The patch of isochorismatase that this nanobody covers is made of loops, with aromatic and other hydrophobic side chains lying next to exposed backbone.

Target sequence: MKCLLVIDMQEDYVGDSRNVKMYPYNTKELIDLINEKLLEYTSESVIYIVNRFFWELSRKPKRLVNGLSVISNNVFEKRKASCFSNKQLLAYLQNINARELELVGVDGNYCIKASAIDGVVNGYKILFNESLIGIGNHGKFQKTKNTLQRMGIIFKS

Starting nanobody: QVQLQESGGGLVQAGGSLRLSCTYSGQTSSIVALGWFRQAPGKERETVATIKVGDGSTQYADAVKGRFTISRDNAKDTVYLEMNSLKPEDTAVYYCASGSPLRGGGVVDNWGQGTQVTVSS

The two are predicted to dock like this:
Amino acid sequence: MKCLLVIDMQEDYVGDSRNVKMYPYNTKELIDLINEKLLEYTSESVIYIVNRFFWELSRKPKRLVNGLSVISNNVFEKRKASCFSNKQLLAYLQNINARELELVGVDGNYCIKASAIDGVVNGYKILFNESLIGIGNHGKFQKTKNTLQRMGIIFKS
Amino acid sequence: QVQLQESGGGLVQAGGSLRLSCTYSGQTSSIVALGWFRQAPGKERETVATIKVGDGSTQYADAVKGRFTISRDNAKDTVYLEMNSLKPEDTAVYYCASGSPLRGGGVVDNWGQGTQVTVSS
Repeated sequence: MKCLLVIDMQEDYVGDSRNVKMYPYNTKELIDLINEKLLEYTSESVIYIVNRFFWELSRKPKRLVNGLSVISNNVFEKRKASCFSNKQLLAYLQNINARELELVGVDGNYCIKASAIDGVVNGYKILFNESLIGIGNHGKFQKTKNTLQRMGIIFKS
Repeated sequence: QVQLQESGGGLVQAGGSLRLSCTYSGQTSSIVALGWFRQAPGKERETVATIKVGDGSTQYADAVKGRFTISRDNAKDTVYLEMNSLKPEDTAVYYCASGSPLRGGGVVDNWGQGTQVTVSS
């Protein structure tokens, strides 16, 4: 089964009230493109990931960004860069017999990169479309891209 | 990078007090949060207290509220954990940590080596 991992598309990072200096994404375009990608997947095969830093003490659920299509209840929270740090996510992917994972969301240099690497380590075929990934530091991303390519990660245009 | 070094751990009787110190050095201007964490034998590491550098706001685990106080001395690049009314269940290795966010949602977190606190009944 091919699954879509929607990573960190939360109000904190892509919402209108975000810290734009830290999260300088073209958020409207990114949300629209991810919504179009979601039309290619069934609800069972779509997984949403939200991030919480260690210093964030509120227990309120992290909110997916306004305007993002939410077609499943498969929402997992992580406190580390890689979404595979959440063992319930790995159990879910195994339960639905996932084989290929397409990664979209933010940030290409951090949570996306770490999750892609761990996805390969866990035996998944990883798909990566740059247009569906928010990148805060484009200068750094060329090195990130080279690293992921050497690991056999498949880049789509 | 940020280096952190804890001190002040030891053996203390129940009802007693200890003050833990953590000095931090290196690229400290990027730190936005500091915290104390603990790990008891056979348990997961847990948050004890955190402090935000910008506004000084603090948060505490329920188990330590009213007994523990986190504070920061900016001039000395030191964060403290004042532990009062200690209980045997406070026995753990205590760790100091810092968080520095990166543009685009990344984090650099650094951890000290830990200091043992043992509370005897």

Residues are numbered sequentially along each chain, not by an antibody scheme. At the start, the binder's V32, A33, P101 and V107 gather around target W55, while its third variable loop, CDR3, also reaches target M22, P24, Y110 and G136. All structures and binding outcomes here are computed estimates, and none has been measured. Each round changes the best design so far, called the baseline.

## Round 1: G105K

G105K puts lysine in place of a CDR3 glycine that grazes target M22, Y23 and F53. The change seems to diminish predicted affinity and is dropped. The variant cannot be placed confidently on the target, but a long, charged side chain may be a poor match for these largely nonpolar neighbours.

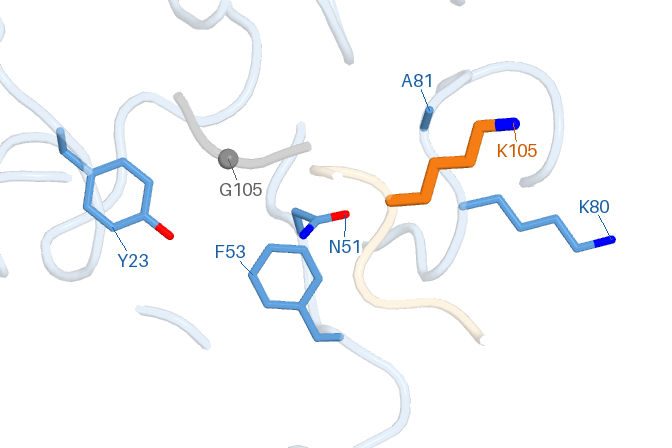
G105K laid onto the baseline pose, with the old residue gray, the new one orange, and target residues including Y23, F53 and K80 blue. Throughout, dashed lines are the polar contacts of just the one model drawn; only those that persist from model to model count as bonds in the text.

## Round 2: R103S

R103S shortens a CDR3 arginine that rests on target P24 and hydrogen-bonds to the backbone of target G136. The variant is predicted to associate about as readily as the baseline, which stays. Serine only brushes the surface, suggesting that arginine's contacts bring little net benefit.

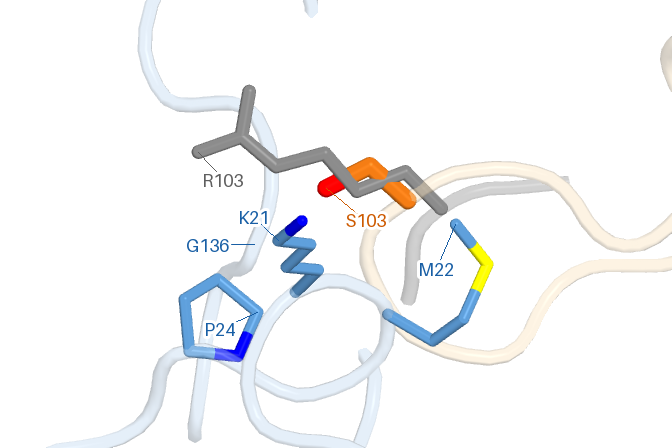
R103S beside target K21, M22, P24 and G136.

## Round 3: G105V and G106Y

Two CDR3 glycines gain side chains: G105 lightly touches target M22, Y23 and F53, and G106 skims target Y110. With G105V and G106Y, the binder is expected to hold the target less firmly. No reliable pose emerges to show which change is responsible, and the pair is set aside.

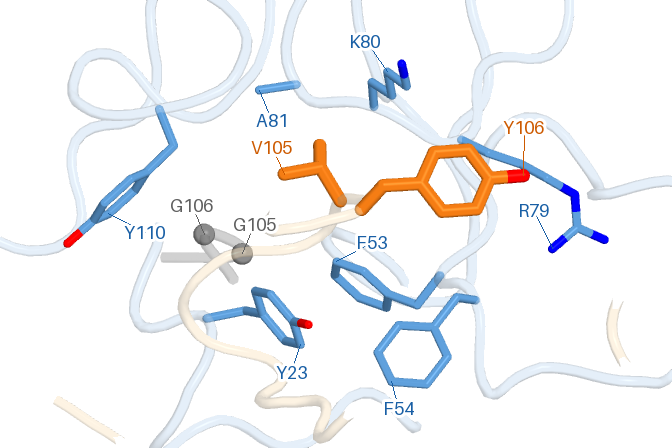
G105V and G106Y laid onto the baseline pose near target Y23, F53, F54 and Y110.

## Round 4: V32L, G104I and G105F

V32L enlarges a CDR1 contact with target W55, and G105F replaces a lightly engaged glycine. G104I alters a glycine whose backbone hydrogen-bonds to target Y25 and the backbone of target M22. Together they appear to lower computed affinity and are discarded. The pose is uncertain, though the added bulk may crowd the interface.

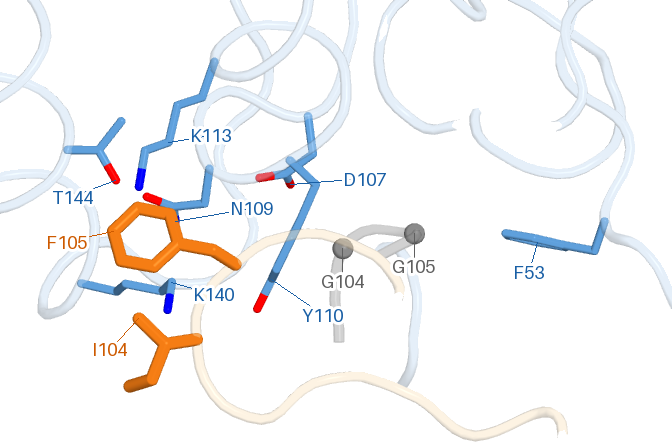
G105F and G104I laid onto the baseline pose near target F53, D107, N109 and Y110.

## Round 5: P101I

P101I replaces a CDR3 proline lying against target M22 and W55. The variant is predicted to associate far more readily and becomes the baseline. Isoleucine keeps both contacts and adds target F53, while binder V107, D109 and W111 settle against target F54. A branched hydrophobic side chain suits these neighbours, and removing proline's backbone constraint may let the whole loop seat better.

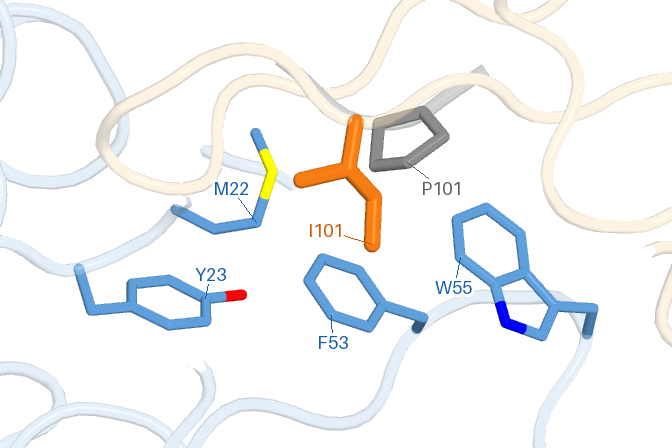
P101I among target M22, Y23, F53 and W55.

## Round 6: R103S and V107I

R103S removes an arginine now touching target M22, P24 and G136, and V107I enlarges a valine nestled against target F53, F54 and W55. With both, the modelled binder holds the target far less firmly, so neither is kept. There is no dependable pose. Since R103S was neutral on the earlier baseline, crowding by isoleucine is a plausible but unisolated cause.

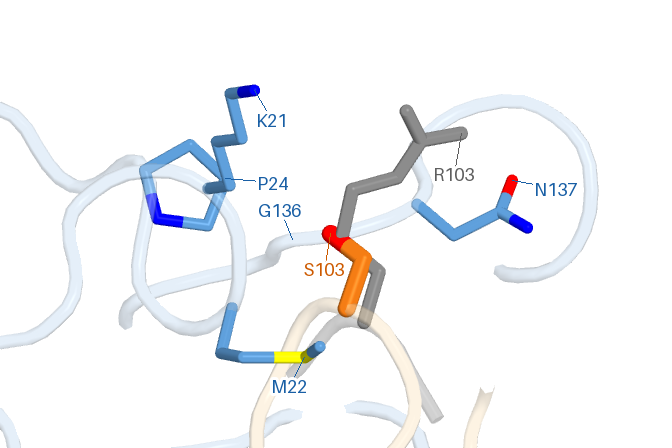
R103S near target K21, M22, P24, G136 and N137.

## Round 7: Q59Y, I101V and G106Y

Q59Y replaces a CDR2 glutamine that touches target L57 and hydrogen-bonds to its backbone. I101V trims the contact with target M22, F53 and W55, and G106Y adds a ring where glycine skims target Y110. The set seems to cut predicted affinity sharply and is dropped. Without a trustworthy pose the cause stays open, although G106Y has now featured in two setbacks.

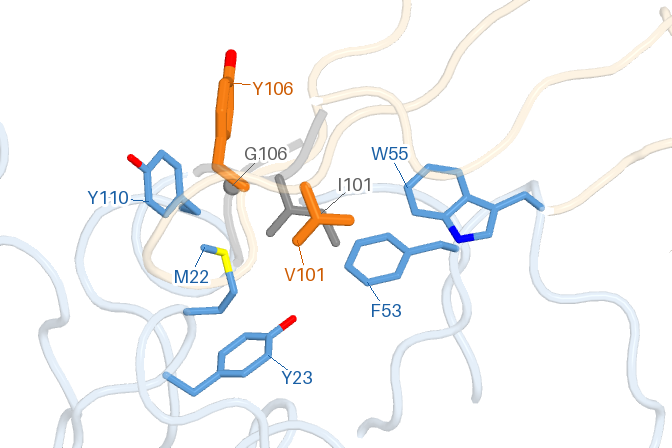
I101V and G106Y with target M22, Y23, F53, W55 and Y110.

## Round 8: G99S, L102G and R103L

Within CDR3, G99S alters a glycine grazing target F54 and W55, L102G removes the side chain resting on target Y110, and R103L replaces the arginine bonded to target G136. The variant is computed to associate far less readily, and the baseline stands. Its placement is unresolved, but losing leucine's packing and loosening the loop could contribute.

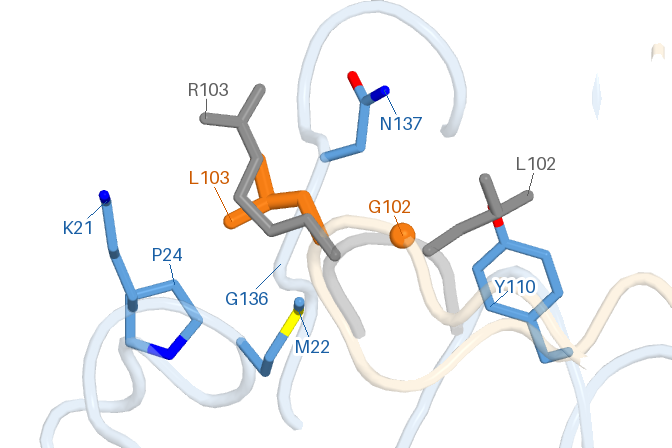
R103L and L102G near target M22, P24, Y110 and G136.

## Round 9: T50Y, G105V and D109W

T50Y replaces a CDR2 threonine that touches target W55 and hydrogen-bonds to its backbone. G105V fills out a glycine loosely bordering target M22, Y23, F53 and Y110, and D109W replaces a CDR3 aspartate lying on target F54. With these changes, the binder is predicted to hold the target more firmly, and all three enter the baseline.

Binder Y50 meets target W55 and L57, and binder W109 also leans on W55. Binder V105 packs against target F53 and Y110, with a backbone hydrogen bond to target Y23. Target W55 trades binder V32 and A33 for packing with framework F37 and a backbone hydrogen bond from framework T47, while binder Q59 loses its bond to target L57. Better burial of the target's aromatic rings probably helps, though no single change can take the credit.

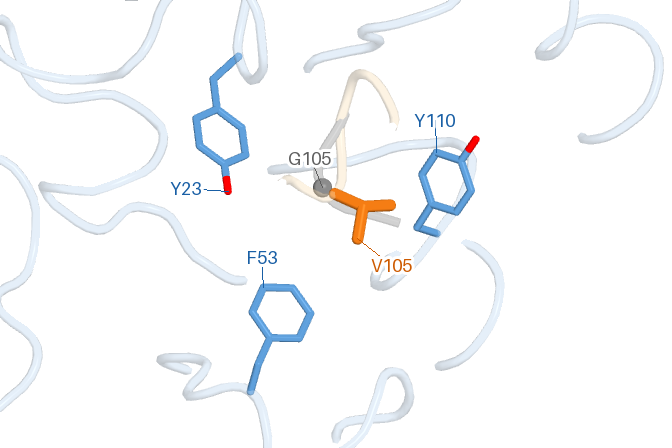
G105V with target Y23, F53 and Y110.

## Round 10: Y50H, I101Y and R103L

Y50H changes the ring against target W55 and L57, I101Y enlarges the residue on target M22, and R103L replaces the arginine on target P24 and G136. The combination appears to reduce modelled affinity and is not kept. Binder H50 retains only target L57, binder Y101 still meets target M22, and binder L103 adds target M22 and N137. The lost W55 packing may outweigh those additions.

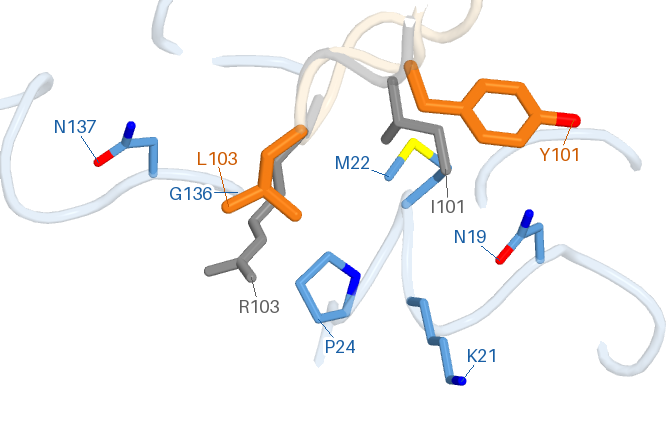
R103L and I101Y near target K21, M22, P24, G136 and N137.

## Round 11: G106W

G106W puts the largest side chain on a glycine that now just brushes target M22 and Y23. The variant is expected to associate far less readily and is rejected. No convincing pose results, but this single change suggests that the loop needs glycine's small size or backbone freedom here.

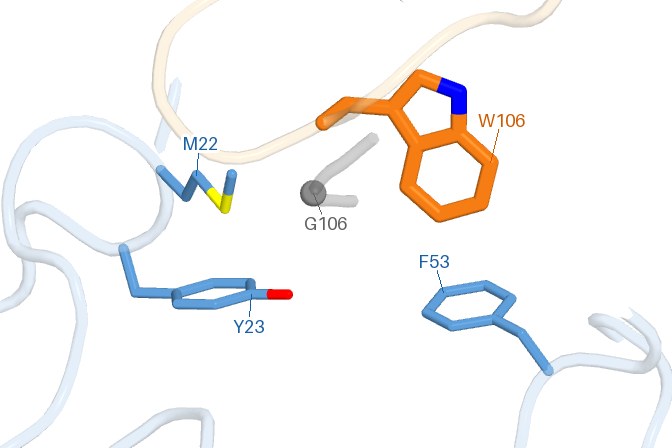
G106W laid onto the baseline pose beside target M22, Y23 and F53.

## Round 12: G104F and V107F

G104F replaces the glycine paired backbone to backbone with target M22, and V107F replaces the valine against target W55. With both rings, the binder is predicted to hold the target far less firmly, leaving the baseline unchanged. The binding geometry is unclear, and either ring might be too large for its site.

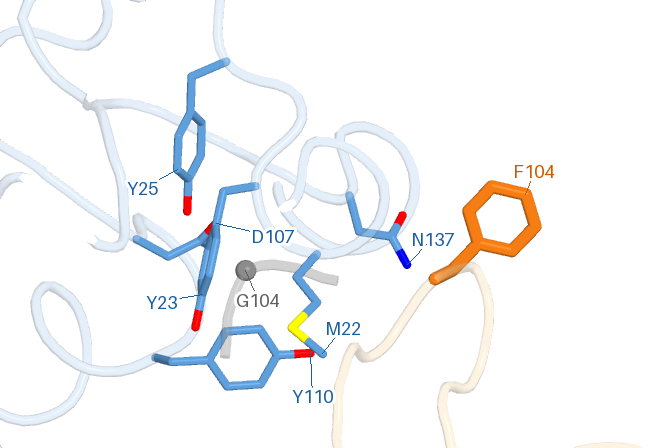
G104F laid onto the baseline pose near target M22, Y25, D107 and Y110.

## Round 13: T28I and R103T

T28I alters a CDR1 residue with no lasting target contact, and R103T shortens the arginine on target P24 and G136. The pair seems to enhance predicted affinity and is carried forward. Binder T103 keeps both contacts and adds a hydrogen bond to the backbone of target K21, while binder I28 remains unengaged. That makes T103 the likelier contributor, although neither change is tested alone.

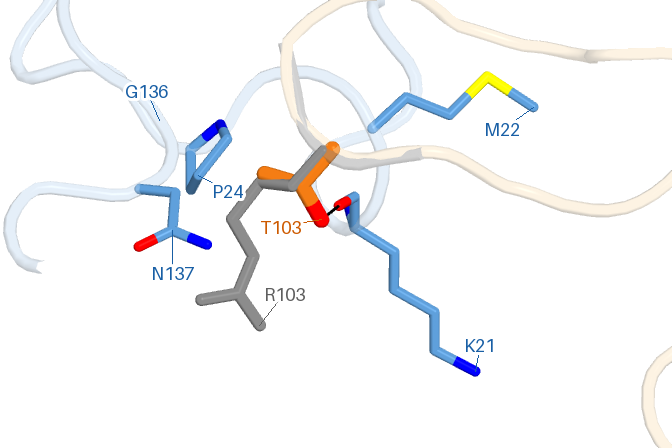
R103T beside target K21, M22, P24 and G136.

## Round 14: G104N

G104N adds a polar side chain to the glycine bonded to the backbone of target M22. The variant is computed to associate far less readily and is dropped. Asparagine preserves that bond and reaches target D107, Y110 and G136, yet binder T103 loses its bond to target K21, and binder T47 its packing on target W55. Making room for a side chain here probably disturbs contacts elsewhere.

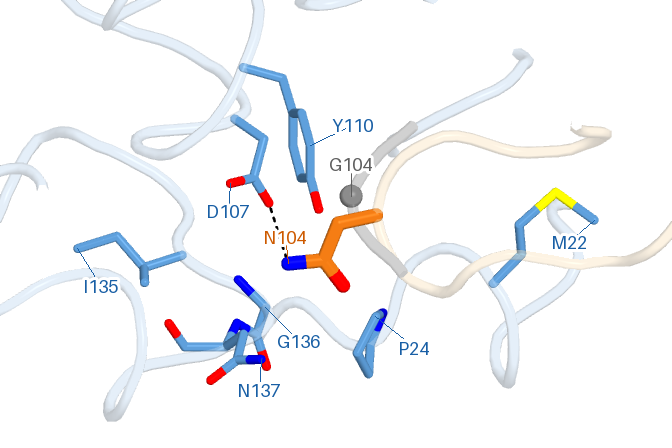
G104N among target M22, D107, Y110 and G136.

## Round 15: Y50R, V105L and V107P

Y50R replaces the ring on target W55 and L57, V105L lengthens the valine on target F53 and Y110, and V107P alters another partner of W55. With these changes, the modelled binder holds the target far less firmly, and the baseline stays.

The pose shifts. Binder L105 keeps valine's contacts, but R50 has no stable partner and P107 moves to target M22. Also lost are binder D62's salt bridge to target R59, binder T47's packing on target W55 and binder T103's bond to target K21. Uncovering W55 is a likely part of the cost.

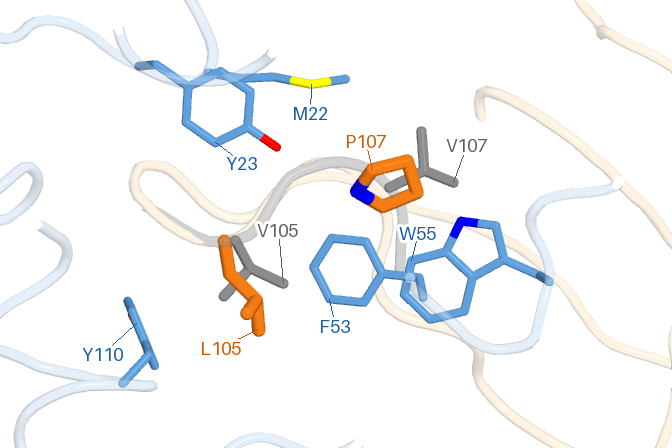
V105L and V107P with target M22, Y23, F53, W55 and Y110.

## Round 16: G106Y

G106Y, now on its own, replaces the glycine grazing target M22 and Y23. It appears to diminish predicted affinity greatly and is not kept. Tyrosine reaches target F53 and Y110, but binder T103's bond to target K21 disappears. The ring may distort the loop to reach a surface that binder V105 already covers.

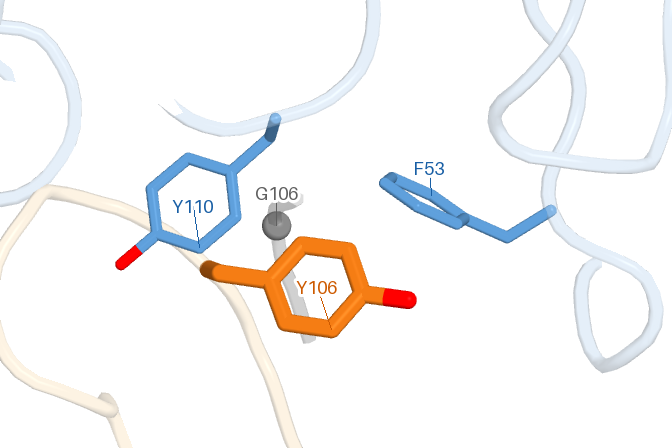
G106Y near target F53 and Y110, with the baseline binder laid onto the new pose.

## Round 17: T103I, G104D and V105T

T103I replaces the threonine bonded to target K21, G104D charges the glycine paired with target M22, and V105T adds polarity against target F53 and Y110. The variant is predicted to associate far less readily and is discarded.

The hydrogen bonds to target K21, M22 and Y23 vanish. Binder D104 bonds to target N109 but sits close to the like charge of target D107. Binder T105 loses target F53, and binder F37, T47 and L102 lose packing on target F54, W55 and Y110, respectively. Repulsion and lost anchoring probably act together.

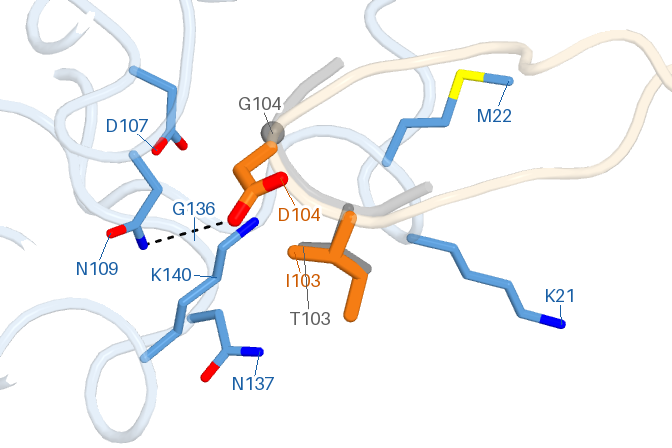
G104D and T103I near target K21, M22, D107, N109 and G136.

## What the predictions favor

The best design comes from round 13 and carries T28I, T50Y, P101I, R103T, G105V and D109W. It is predicted to bind far better than the start, with a confidently modelled interface.

Final nanobody: QVQLQESGGGLVQAGGSLRLSCTYSGQISSIVALGWFRQAPGKERETVAYIKVGDGSTQYADAVKGRFTISRDNAKDTVYLEMNSLKPEDTAVYYCASGSILTGVGVVWNWGQGTQVTVSS

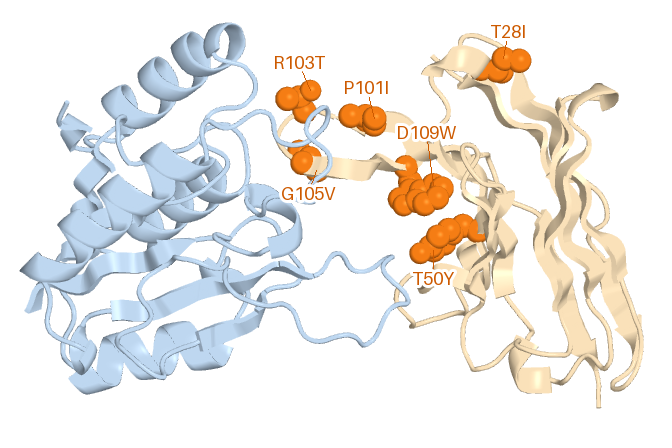
The whole final complex, with the target pale blue, the binder pale orange and the side chains that differ from the start as orange spheres.

The predictions favor a largely hydrophobic enclosure for target F54, W55 and L57, built from the binder's aromatic F37, Y50, W109 and W111 and its smaller T47 and V107. Binder D62 adds a salt bridge to target R59.

Along CDR3, they favor branched aliphatic side chains: I101 on target M22, L102 on target Y110, and V105 on target F53 and Y110. Hydrogen bonds from binder T103, G104 and V105 fasten the loop to target K21, M22 and Y23, so a short polar residue suits position 103.

The predictions argue against replacing the binder's glycines at 104 and 106, where even side chains that add contacts weaken computed binding, and against lysine at 105. Less certainly, since the evidence comes from combined changes, they disfavor replacing binder Y50 or V107, or bringing a negative charge near target D107.